Researcher: The target is an iron-only hydrogenase system regulator from Thermotoga, possibly just one domain of it: MEGKILTPGEGIDGSIPPLPVSGEGDFVLEKRFYILTIVVEDRERAYRHVNELLHNFSEDILLRVGYPVREENMAIIFLVLKTDNDTIGALSGKLGQISGVRVKTVPLKR

The starting binder is this nanobody: QVQLVESGGGLVQPGGSLRLSCAASGFTLEFHISSWVRQAPGEGFEWVSSILVTGRIVDGDSAKGRFTTSRDDAKNTLYLQMSNLQPEDTGVYYCATVQRGPYRPYRYSWGQGTQVTVSS

Computed backbone of the complex, before any changes:
Amino acid sequence: MEGKILTPGEGIDGSIPPLPVSGEGDFVLEKRFYILTIVVEDRERAYRHVNELLHNFSEDILLRVGYPVREENMAIIFLVLKTDNDTIGALSGKLGQISGVRVKTVPLKR
Amino acid sequence: QVQLVESGGGLVQPGGSLRLSCAASGFTLEFHISSWVRQAPGEGFEWVSSILVTGRIVDGDSAKGRFTTSRDDAKNTLYLQMSNLQPEDTGVYYCATVQRGPYRPYRYSWGQGTQVTVSS
């Protein structure tokens, strides 16, 4: 039988990375450290959306610190991530689309 | 339970077209880097194309000008539209998504593949 069928979820992990690595002005998928600060001003509703979104990026998040400011109905979230430039841009953009959420991304020079 | 299921393969004549689908379940495809990879009989794996989290597409040499990768986030499905197929495009086509954490080499979940055969 030509072509072996692999069990779903077991893949050919570890044998071939199917992502491109290019240094000639094309896409370069290198991970860097980023600091991401999030201010959630409509805490009850926006915070839930922020948490759901961050869950999808949990494998890239190295540190998460949250500070609830209950008297002002807001929260401050501080993240350290290691991820590629495209993925951090996607996360930042998606967060910024949530009403009541402000975000700032700072790349670390390494 | 993470699953990727490829479909849409088949037998096609040279110059023909096929559209492959990769239905994802157990995770949201939109938030992952996904790729099409193929393997010809008796050969190693060849990267075909990738779609990044932003939706940016990066094509390998075999895909440029002939194949178009897309993602339908509402259907949680990745597509590969292939045109002007040639016998050397024959092989098993897989979709793969990145699952690794920040400090490890990339790890992928793979589907079971769909056979594409280009022959007169």

Where does it sit?

Modeller: The site spans the target's proline-rich N-terminal loop and nearby helices and strands. Numbering runs sequentially along each chain, without an antibody scheme. The binder's CDR1 meets target Phe57 and Lys94, CDR2 meets target Asp86, and CDR3 reaches target Leu19, Lys31 and Leu62. All structures and binding effects here are computed rather than measured. Each trial is compared with the parent, meaning the best design so far.

Researcher: True or false: with F31L/S109L, predicted binding no longer matches the parent's.

Modeller: True, it is predicted to be far weaker. In the parent, binder Phe31 rests against target Asn56, Phe57 and Lys94, while binder Ser109 has no lasting contact. The variant cannot be placed reliably, so blaming the lost aromatic ring is only an inference.

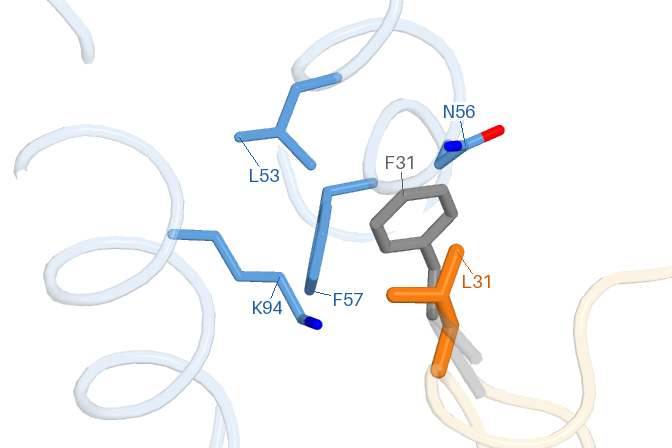
F31L is shown with the old side chain gray, the new one orange, and target Leu53, Asn56, Phe57 and Lys94 blue. The close-ups each come from a single predicted structure, whose polar contacts are dashed; only those that persist from model to model count as bonds in the text.

Researcher: How would you characterise the outcome of I33Y/L52A?

Modeller: Predicted binding is impaired. Binder Ile33 only grazes target Leu29 and Asp84, whereas the tyrosine reaches target Phe27. Binder Ala52 loses most of leucine's contact with target Asp86, and a new salt bridge there from binder Arg56 apparently fails to compensate.

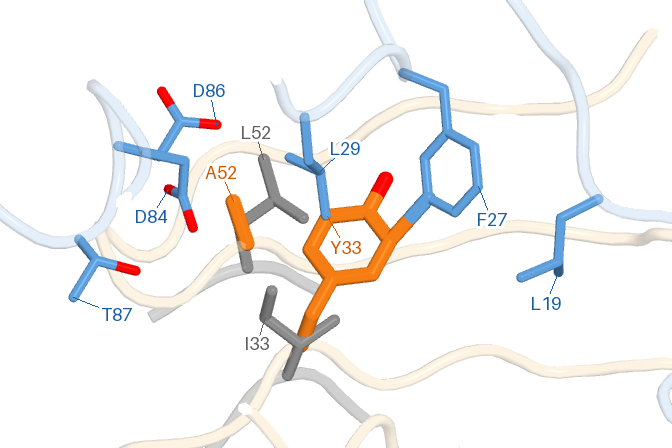
I33Y/L52A is shown with target Phe27, Leu29, Asp84 and Asp86.

Researcher: Would I33N/Y103R/Y106F help or hurt?

Modeller: It is predicted to hurt badly, leaving no dependable binding mode. In the parent, binder Tyr103 lies against target Leu62, and binder Tyr106 hydrogen-bonds to the backbone of target Leu29. Arginine brings charge to a hydrophobic contact, phenylalanine lacks the hydroxyl, and asparagine makes position 33 polar. Any could contribute.

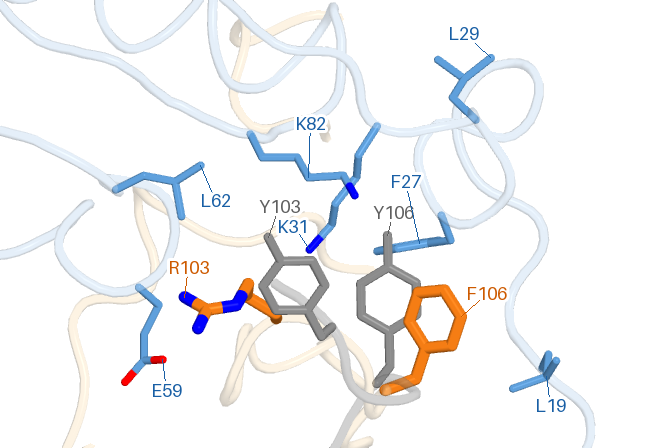
Y103R/Y106F is shown with target Leu29, Lys31 and Leu62.

Researcher: What happens to binding with S35G/L52S?

Modeller: It is expected to fall sharply, and no clear complex emerges. Binder Ser35 only brushes target Pro18 and Leu19, whereas binder Leu52 sits against target Asp86. A small polar serine may not fill leucine's place.

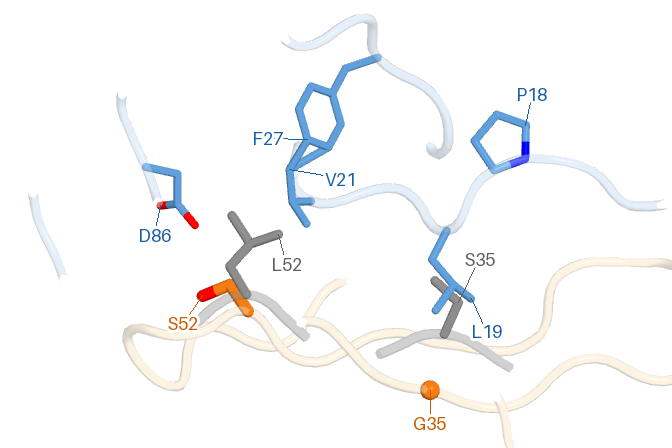
S35G/L52S is shown with target Pro18, Leu19 and Asp86.

Researcher: Could S35F/S50Y/V53H give a tighter hold?

Modeller: No, the predicted hold is much looser, with no trustworthy placement. Binder Val53 fits against target Thr87 and Ala90, its backbone bonding to target Asp86, while both serines skim target Leu19. All three replacements are larger, so crowding is plausible.

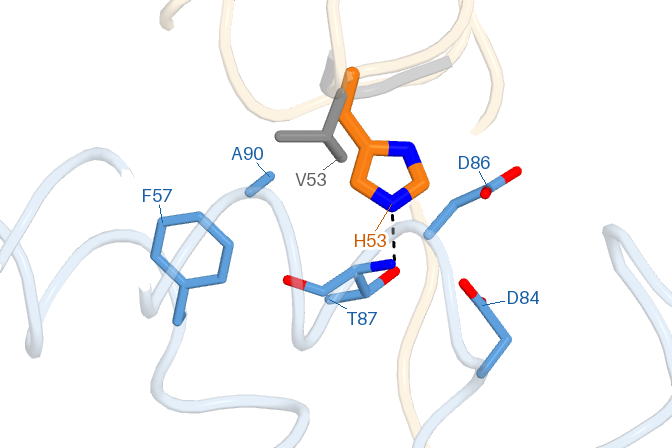
V53H is shown with target Asp86, Thr87 and Ala90.

Researcher: Does S35G/P102F bring stronger binding than the parent's?

Modeller: No, predicted binding is about the same, so the parent stays. Binder Phe102 keeps proline's contact with target Leu62 and adds target Glu59 and Asp60, but the binder shifts and its Tyr108 leaves target Pro17. Gains and losses may cancel. Tolerance of S35G here also points to L52S as the likelier problem in S35G/L52S.

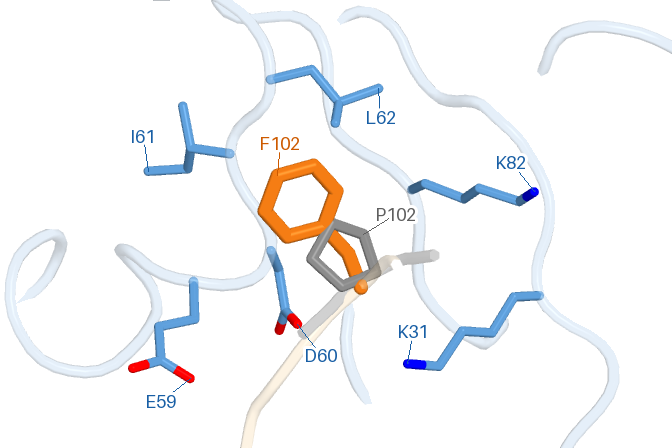
P102F is shown with target Glu59, Asp60 and Leu62.

Researcher: True or false: with V53S/Y106L, predicted binding no longer matches the parent's.

Modeller: True, it is modelled as far weaker, with no settled position. Serine removes valine's nonpolar surface beside target Thr87 and Ala90. Leucine removes the tyrosine ring that meets target Leu29 and Lys31, along with its hydrogen bond. Either loss could matter.

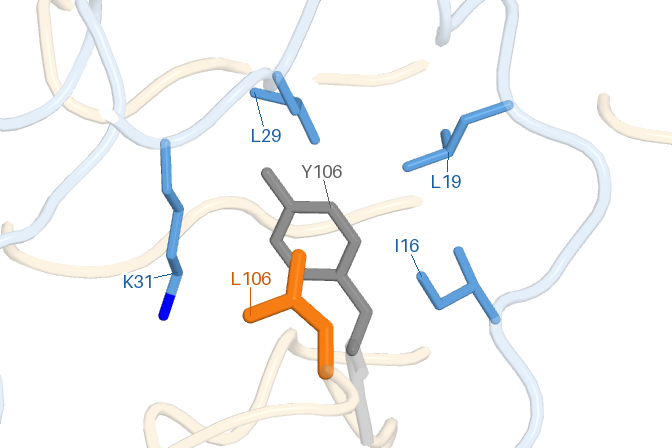
Y106L is shown with target Leu19, Leu29 and Lys31.

Researcher: Characterise the outcome of F31L/T54A/S109E.

Modeller: Predicted binding is severely impaired, and the new contacts are uncertain. The binder again loses its Phe31 ring, and alanine lacks the hydroxyl through which binder Thr54 bonds to target Asp86. Glutamate adds charge at a position with no regular contact. Their effects cannot be separated.

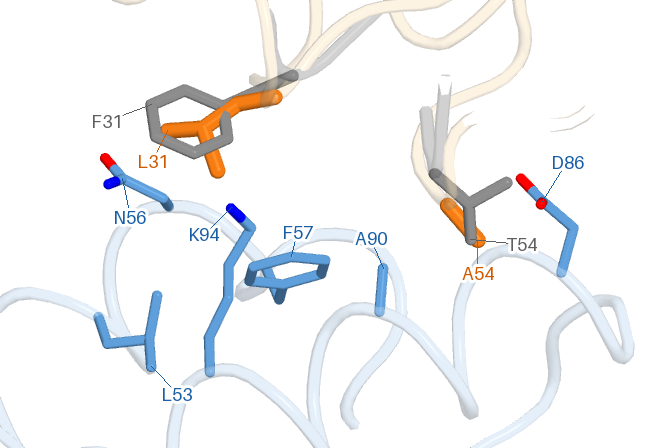
F31L/T54A is shown with target Phe57, Asp86, Ala90 and Lys94.

Researcher: Would I33V/L52F/R100N help or hurt?

Modeller: It hurts greatly in the prediction, which finds no convincing arrangement. Binder Ile33 and Arg100 make only glancing contacts in the parent. A rigid ring may fit poorly where binder Leu52 meets target Asp86, though that edit is not isolated.

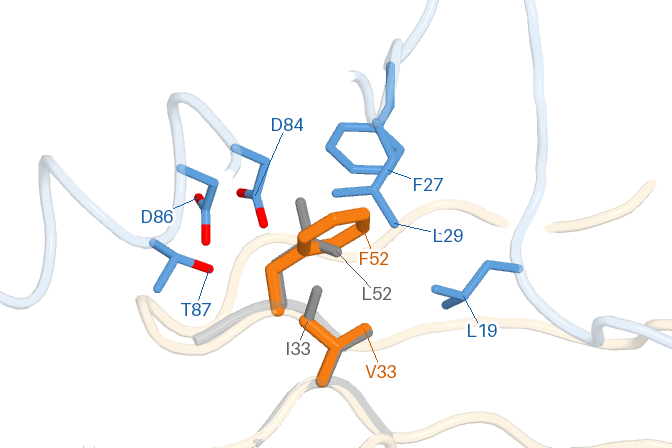
I33V/L52F is overlaid on the parent's pose, with target Phe27, Leu29 and Asp86.

Researcher: What happens to binding with P102A/R107Y?

Modeller: It is predicted to rise greatly, and this becomes the parent. Binder Ala102 still touches target Leu62 and gains backbone hydrogen bonds with target Lys31 and Glu59. Unlike proline, alanine has a backbone NH to donate, which may help. Binder Tyr107 meets hydrophobic target Ile16, where arginine lay against target Asp13. Binder Arg100 also engages target Asn56, Asp60 and Thr87, although binder Tyr106 and Tyr108 lose some packing. The credit belongs to the pair.

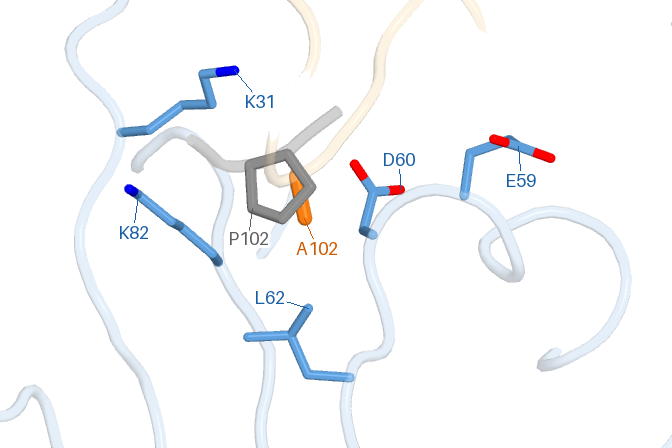
P102A is shown with target Lys31, Glu59 and Leu62.

Researcher: Could F31W/I33V/R104N tighten the hold?

Modeller: No, the modelled hold is looser. Binder Trp31 and Val33 keep their predecessors' partners. However, binder Arg104 has a salt bridge with target Glu59 and a backbone bond to target Lys31, and the shorter, neutral asparagine keeps neither. That loss, with a shift of the binder, may explain the decline.

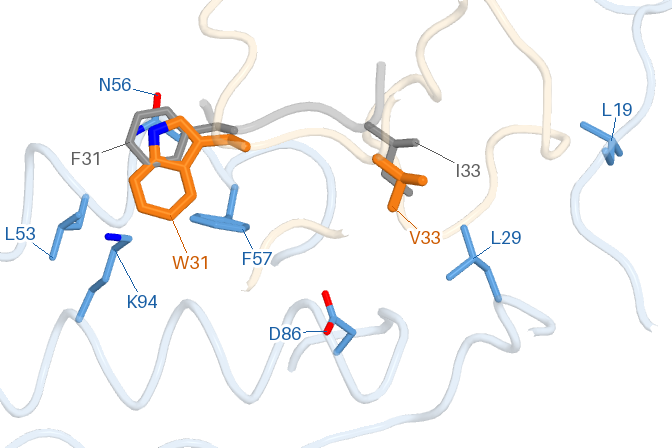
F31W/I33V is shown with target Leu29, Leu53, Phe57 and Lys94.

Researcher: Does Y107P/Y108W bring stronger binding?

Modeller: No, predicted binding weakens. Binder Pro107 gives up tyrosine's contact with target Ile16, while binder Trp108 keeps target Leu19 and trades target Ile16 for Pro17. The binder moves, and its Tyr106 loses hydrogen bonds to target Thr83 and Asp84. Proline may constrain the loop unfavorably.

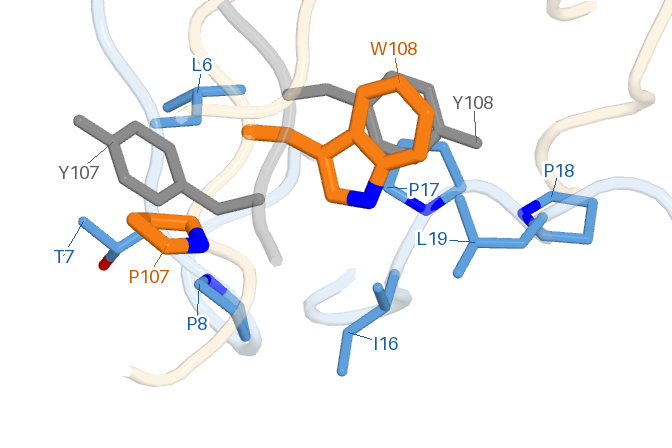
Y107P/Y108W is shown with target Ile16, Pro17 and Leu19.

Researcher: True or false: with V53Y/T54R, predicted binding no longer matches the parent's.

Modeller: True, it is predicted to be much weaker, with no reliable fit. Binder Val53 and Thr54 both hydrogen-bond to target Asp86 and lie against target Ala90. This close approach to a helix may leave no room for large side chains, even an arginine that complements the aspartate's charge.

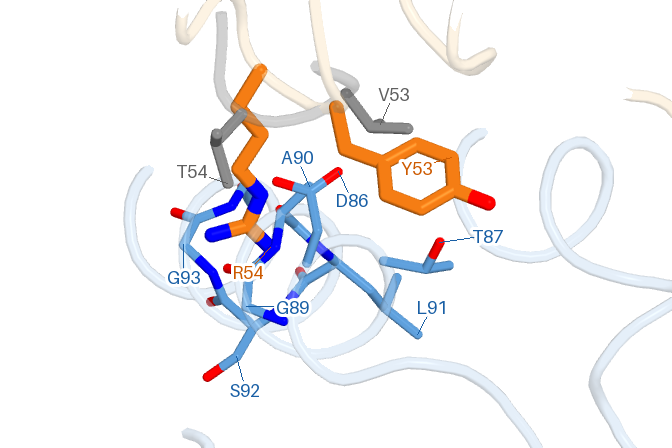
V53Y/T54R is overlaid on the parent's pose, with target Asp86, Thr87 and Ala90.

Researcher: How would you characterise F31S/P105Q?

Modeller: Computed binding is heavily impaired, and the placement is unresolved. Serine probably cannot cover target Leu53, Asn56, Phe57 and Lys94 as binder Phe31 does. Binder Pro105 hardly meets target Lys31, but replacing it could alter the loop's shape.

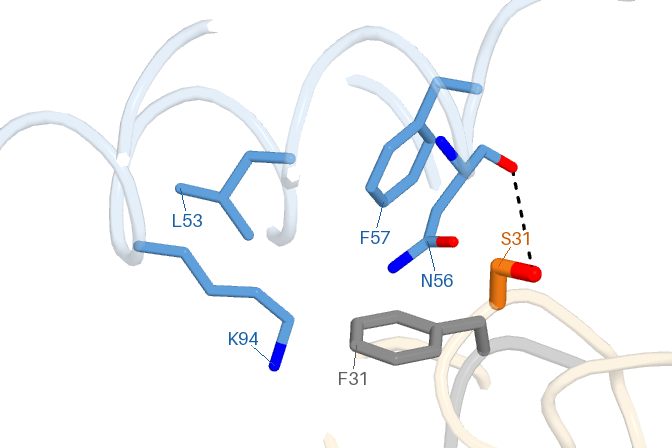
F31S is shown with target Leu53, Asn56, Phe57 and Lys94.

Researcher: Would L52V/Y108F help or hurt?

Modeller: It is predicted to hurt a great deal. The shorter binder Val52 keeps target Asp86 but loses target Phe27, and binder Phe108 loses tyrosine's contacts with target Ile16 and Leu19. The binder shifts, and its Val53 backbone no longer bonds to target Asp86. Even conservative edits can apparently unsettle several contacts together.

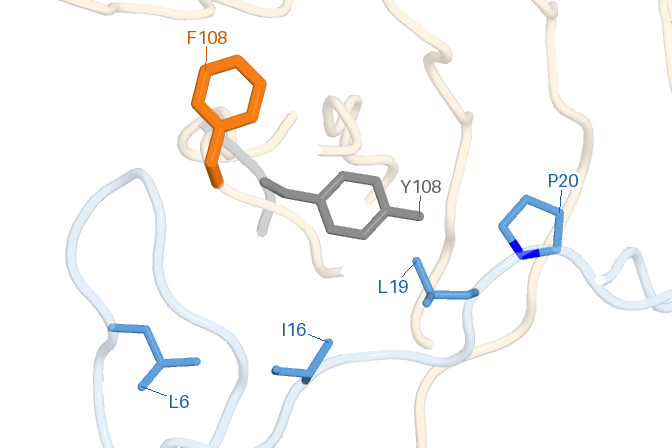
Y108F is shown with target Ile16, Leu19 and Pro20.

Researcher: What happens to binding with L52M/R104K/Y106V?

Modeller: It is expected to go down. Binder Lys104 preserves arginine's bonds to target Lys31 and Glu59, and binder Met52 trades target Phe27 for Val28 as the binder shifts. Binder Val106 touches target Leu29 but cannot supply tyrosine's hydrogen bonds to target Thr83 and Asp84, a plausible cost.

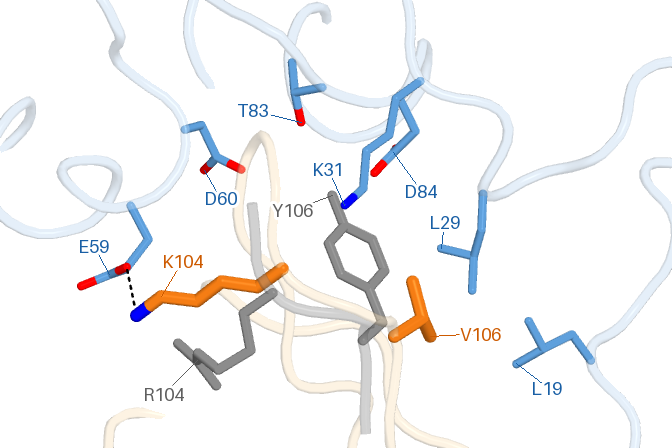
R104K/Y106V is shown with target Lys31, Glu59, Thr83 and Asp84.

Researcher: Could F31L/S50E/G101F give a tighter hold?

Modeller: No, a far looser one is predicted, without a well-defined complex. Besides removing the binder's Phe31 ring, this puts a charge near hydrophobic target Leu19 and adds bulk where the backbone of binder Gly101 bonds to target Lys31. Each is a possible cause.

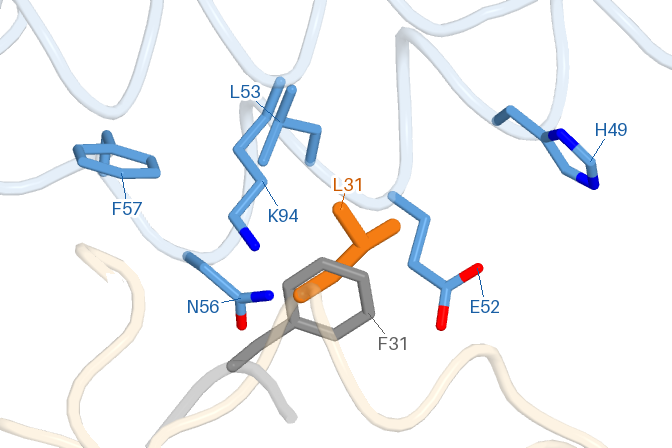
F31L is shown with target Leu53, Asn56, Phe57 and Lys94.

Researcher: Does S50G/G101S/Y108W bring stronger binding than the parent's?

Modeller: Yes, stronger binding is predicted, and all three edits carry forward. Binder Trp108 keeps target Ile16 and Leu19, adds target Pro17, and forms a backbone hydrogen bond with target Gly14. Binder Ser101 retains the backbone bond to target Lys31, while binder Gly50 gives up a faint contact with target Leu19. The binder resettles, losing some hydrogen bonds but bringing its Phe45 onto target Pro18 and its Trp47 onto target Pro17 and Phe27. The broad indole plausibly suits this nonpolar loop, but Y107P/Y108W fares worse, so the accompanying edits matter.

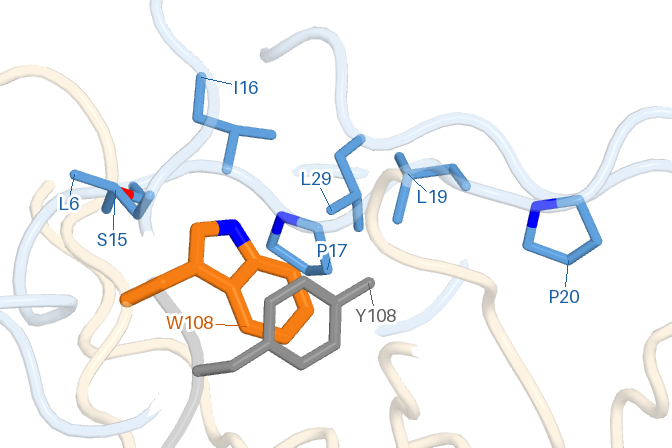
Y108W is shown with target Ile16, Pro17 and Leu19.

Researcher: True or false: with L52K/A102S, predicted binding no longer matches the parent's.

Modeller: True, it is computed to be far weaker. Binder Lys52 keeps target Phe27, bonds to the backbone of target Asp26 and forms a salt bridge with target Asp86. Binder Ser102 adds a hydrogen bond to target Glu59. These gains do not explain the drop, though the accompanying shift might: binder Val53 loses target Phe57 and its bond to target Asp86, and binder Phe45 leaves target Pro18.

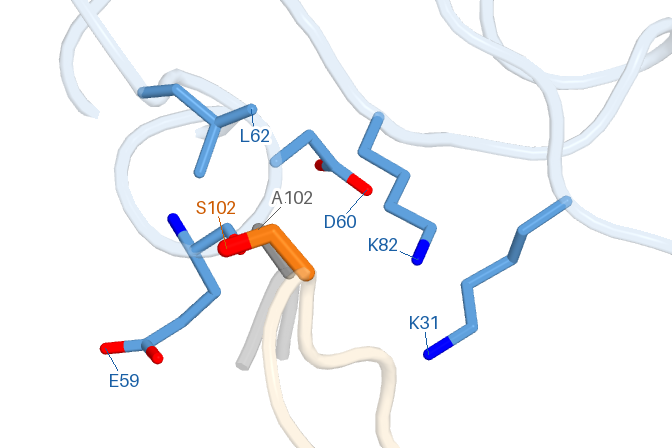
A102S is shown with target Glu59, Asp60 and Leu62.

Researcher: Which design is best overall?

Modeller: The one carrying S50G/G101S/P102A/R107Y/Y108W, which has a confidently modelled interface and is predicted to bind far better than the start: QVQLVESGGGLVQPGGSLRLSCAASGFTLEFHISSWVRQAPGEGFEWVSGILVTGRIVDGDSAKGRFTTSRDDAKNTLYLQMSNLQPEDTGVYYCATVQRSAYRPYYWSWGQGTQVTVSS

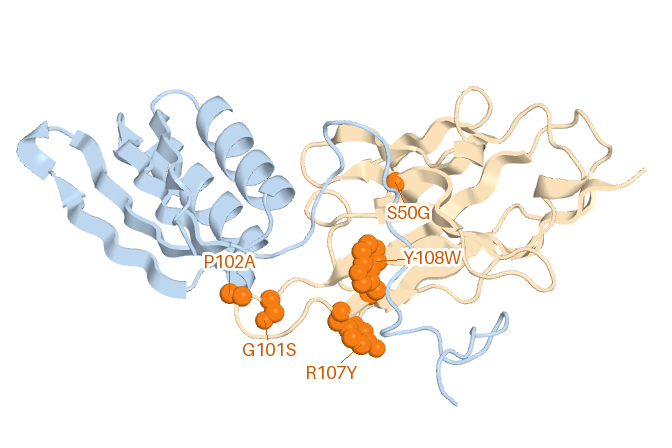
The final complex is shown with the target pale blue, the binder pale orange, and side chains that differ from the start as orange spheres.

Researcher: What does this target want from a binder?

Modeller: The predictions favor aromatic surface along the target's N-terminal loop, supplied by binder Tyr107 and Trp108 with framework Phe45, Trp47, Tyr94 and Trp110. Near target Lys31 and Glu59, they favor backbone hydrogen bonds, made here by the binder's small Ser101 and Ala102. Binder Arg100 pairs with target Asp60, binder Tyr103 covers target Leu62, and binder Tyr106 offers a ring for packing and a hydroxyl for target Thr83 and Asp84.

At the helices, they favor keeping binder Phe31 against target Phe57, binder Glu30 paired with target Lys94, and binder Leu52, Val53 and Thr54 around target Asp86 and Ala90. Every variant replacing binder Phe31, Leu52, Val53, Thr54 or Tyr106 fares worse, although always with multiple edits, so individual contributions remain inferred.

The predictions argue against removing the binder's rings at 31 and 106, adding bulk at 53 and 54, or putting proline at 107. They also give no reason to pursue an extra salt bridge at the expense of existing packing and backbone bonds.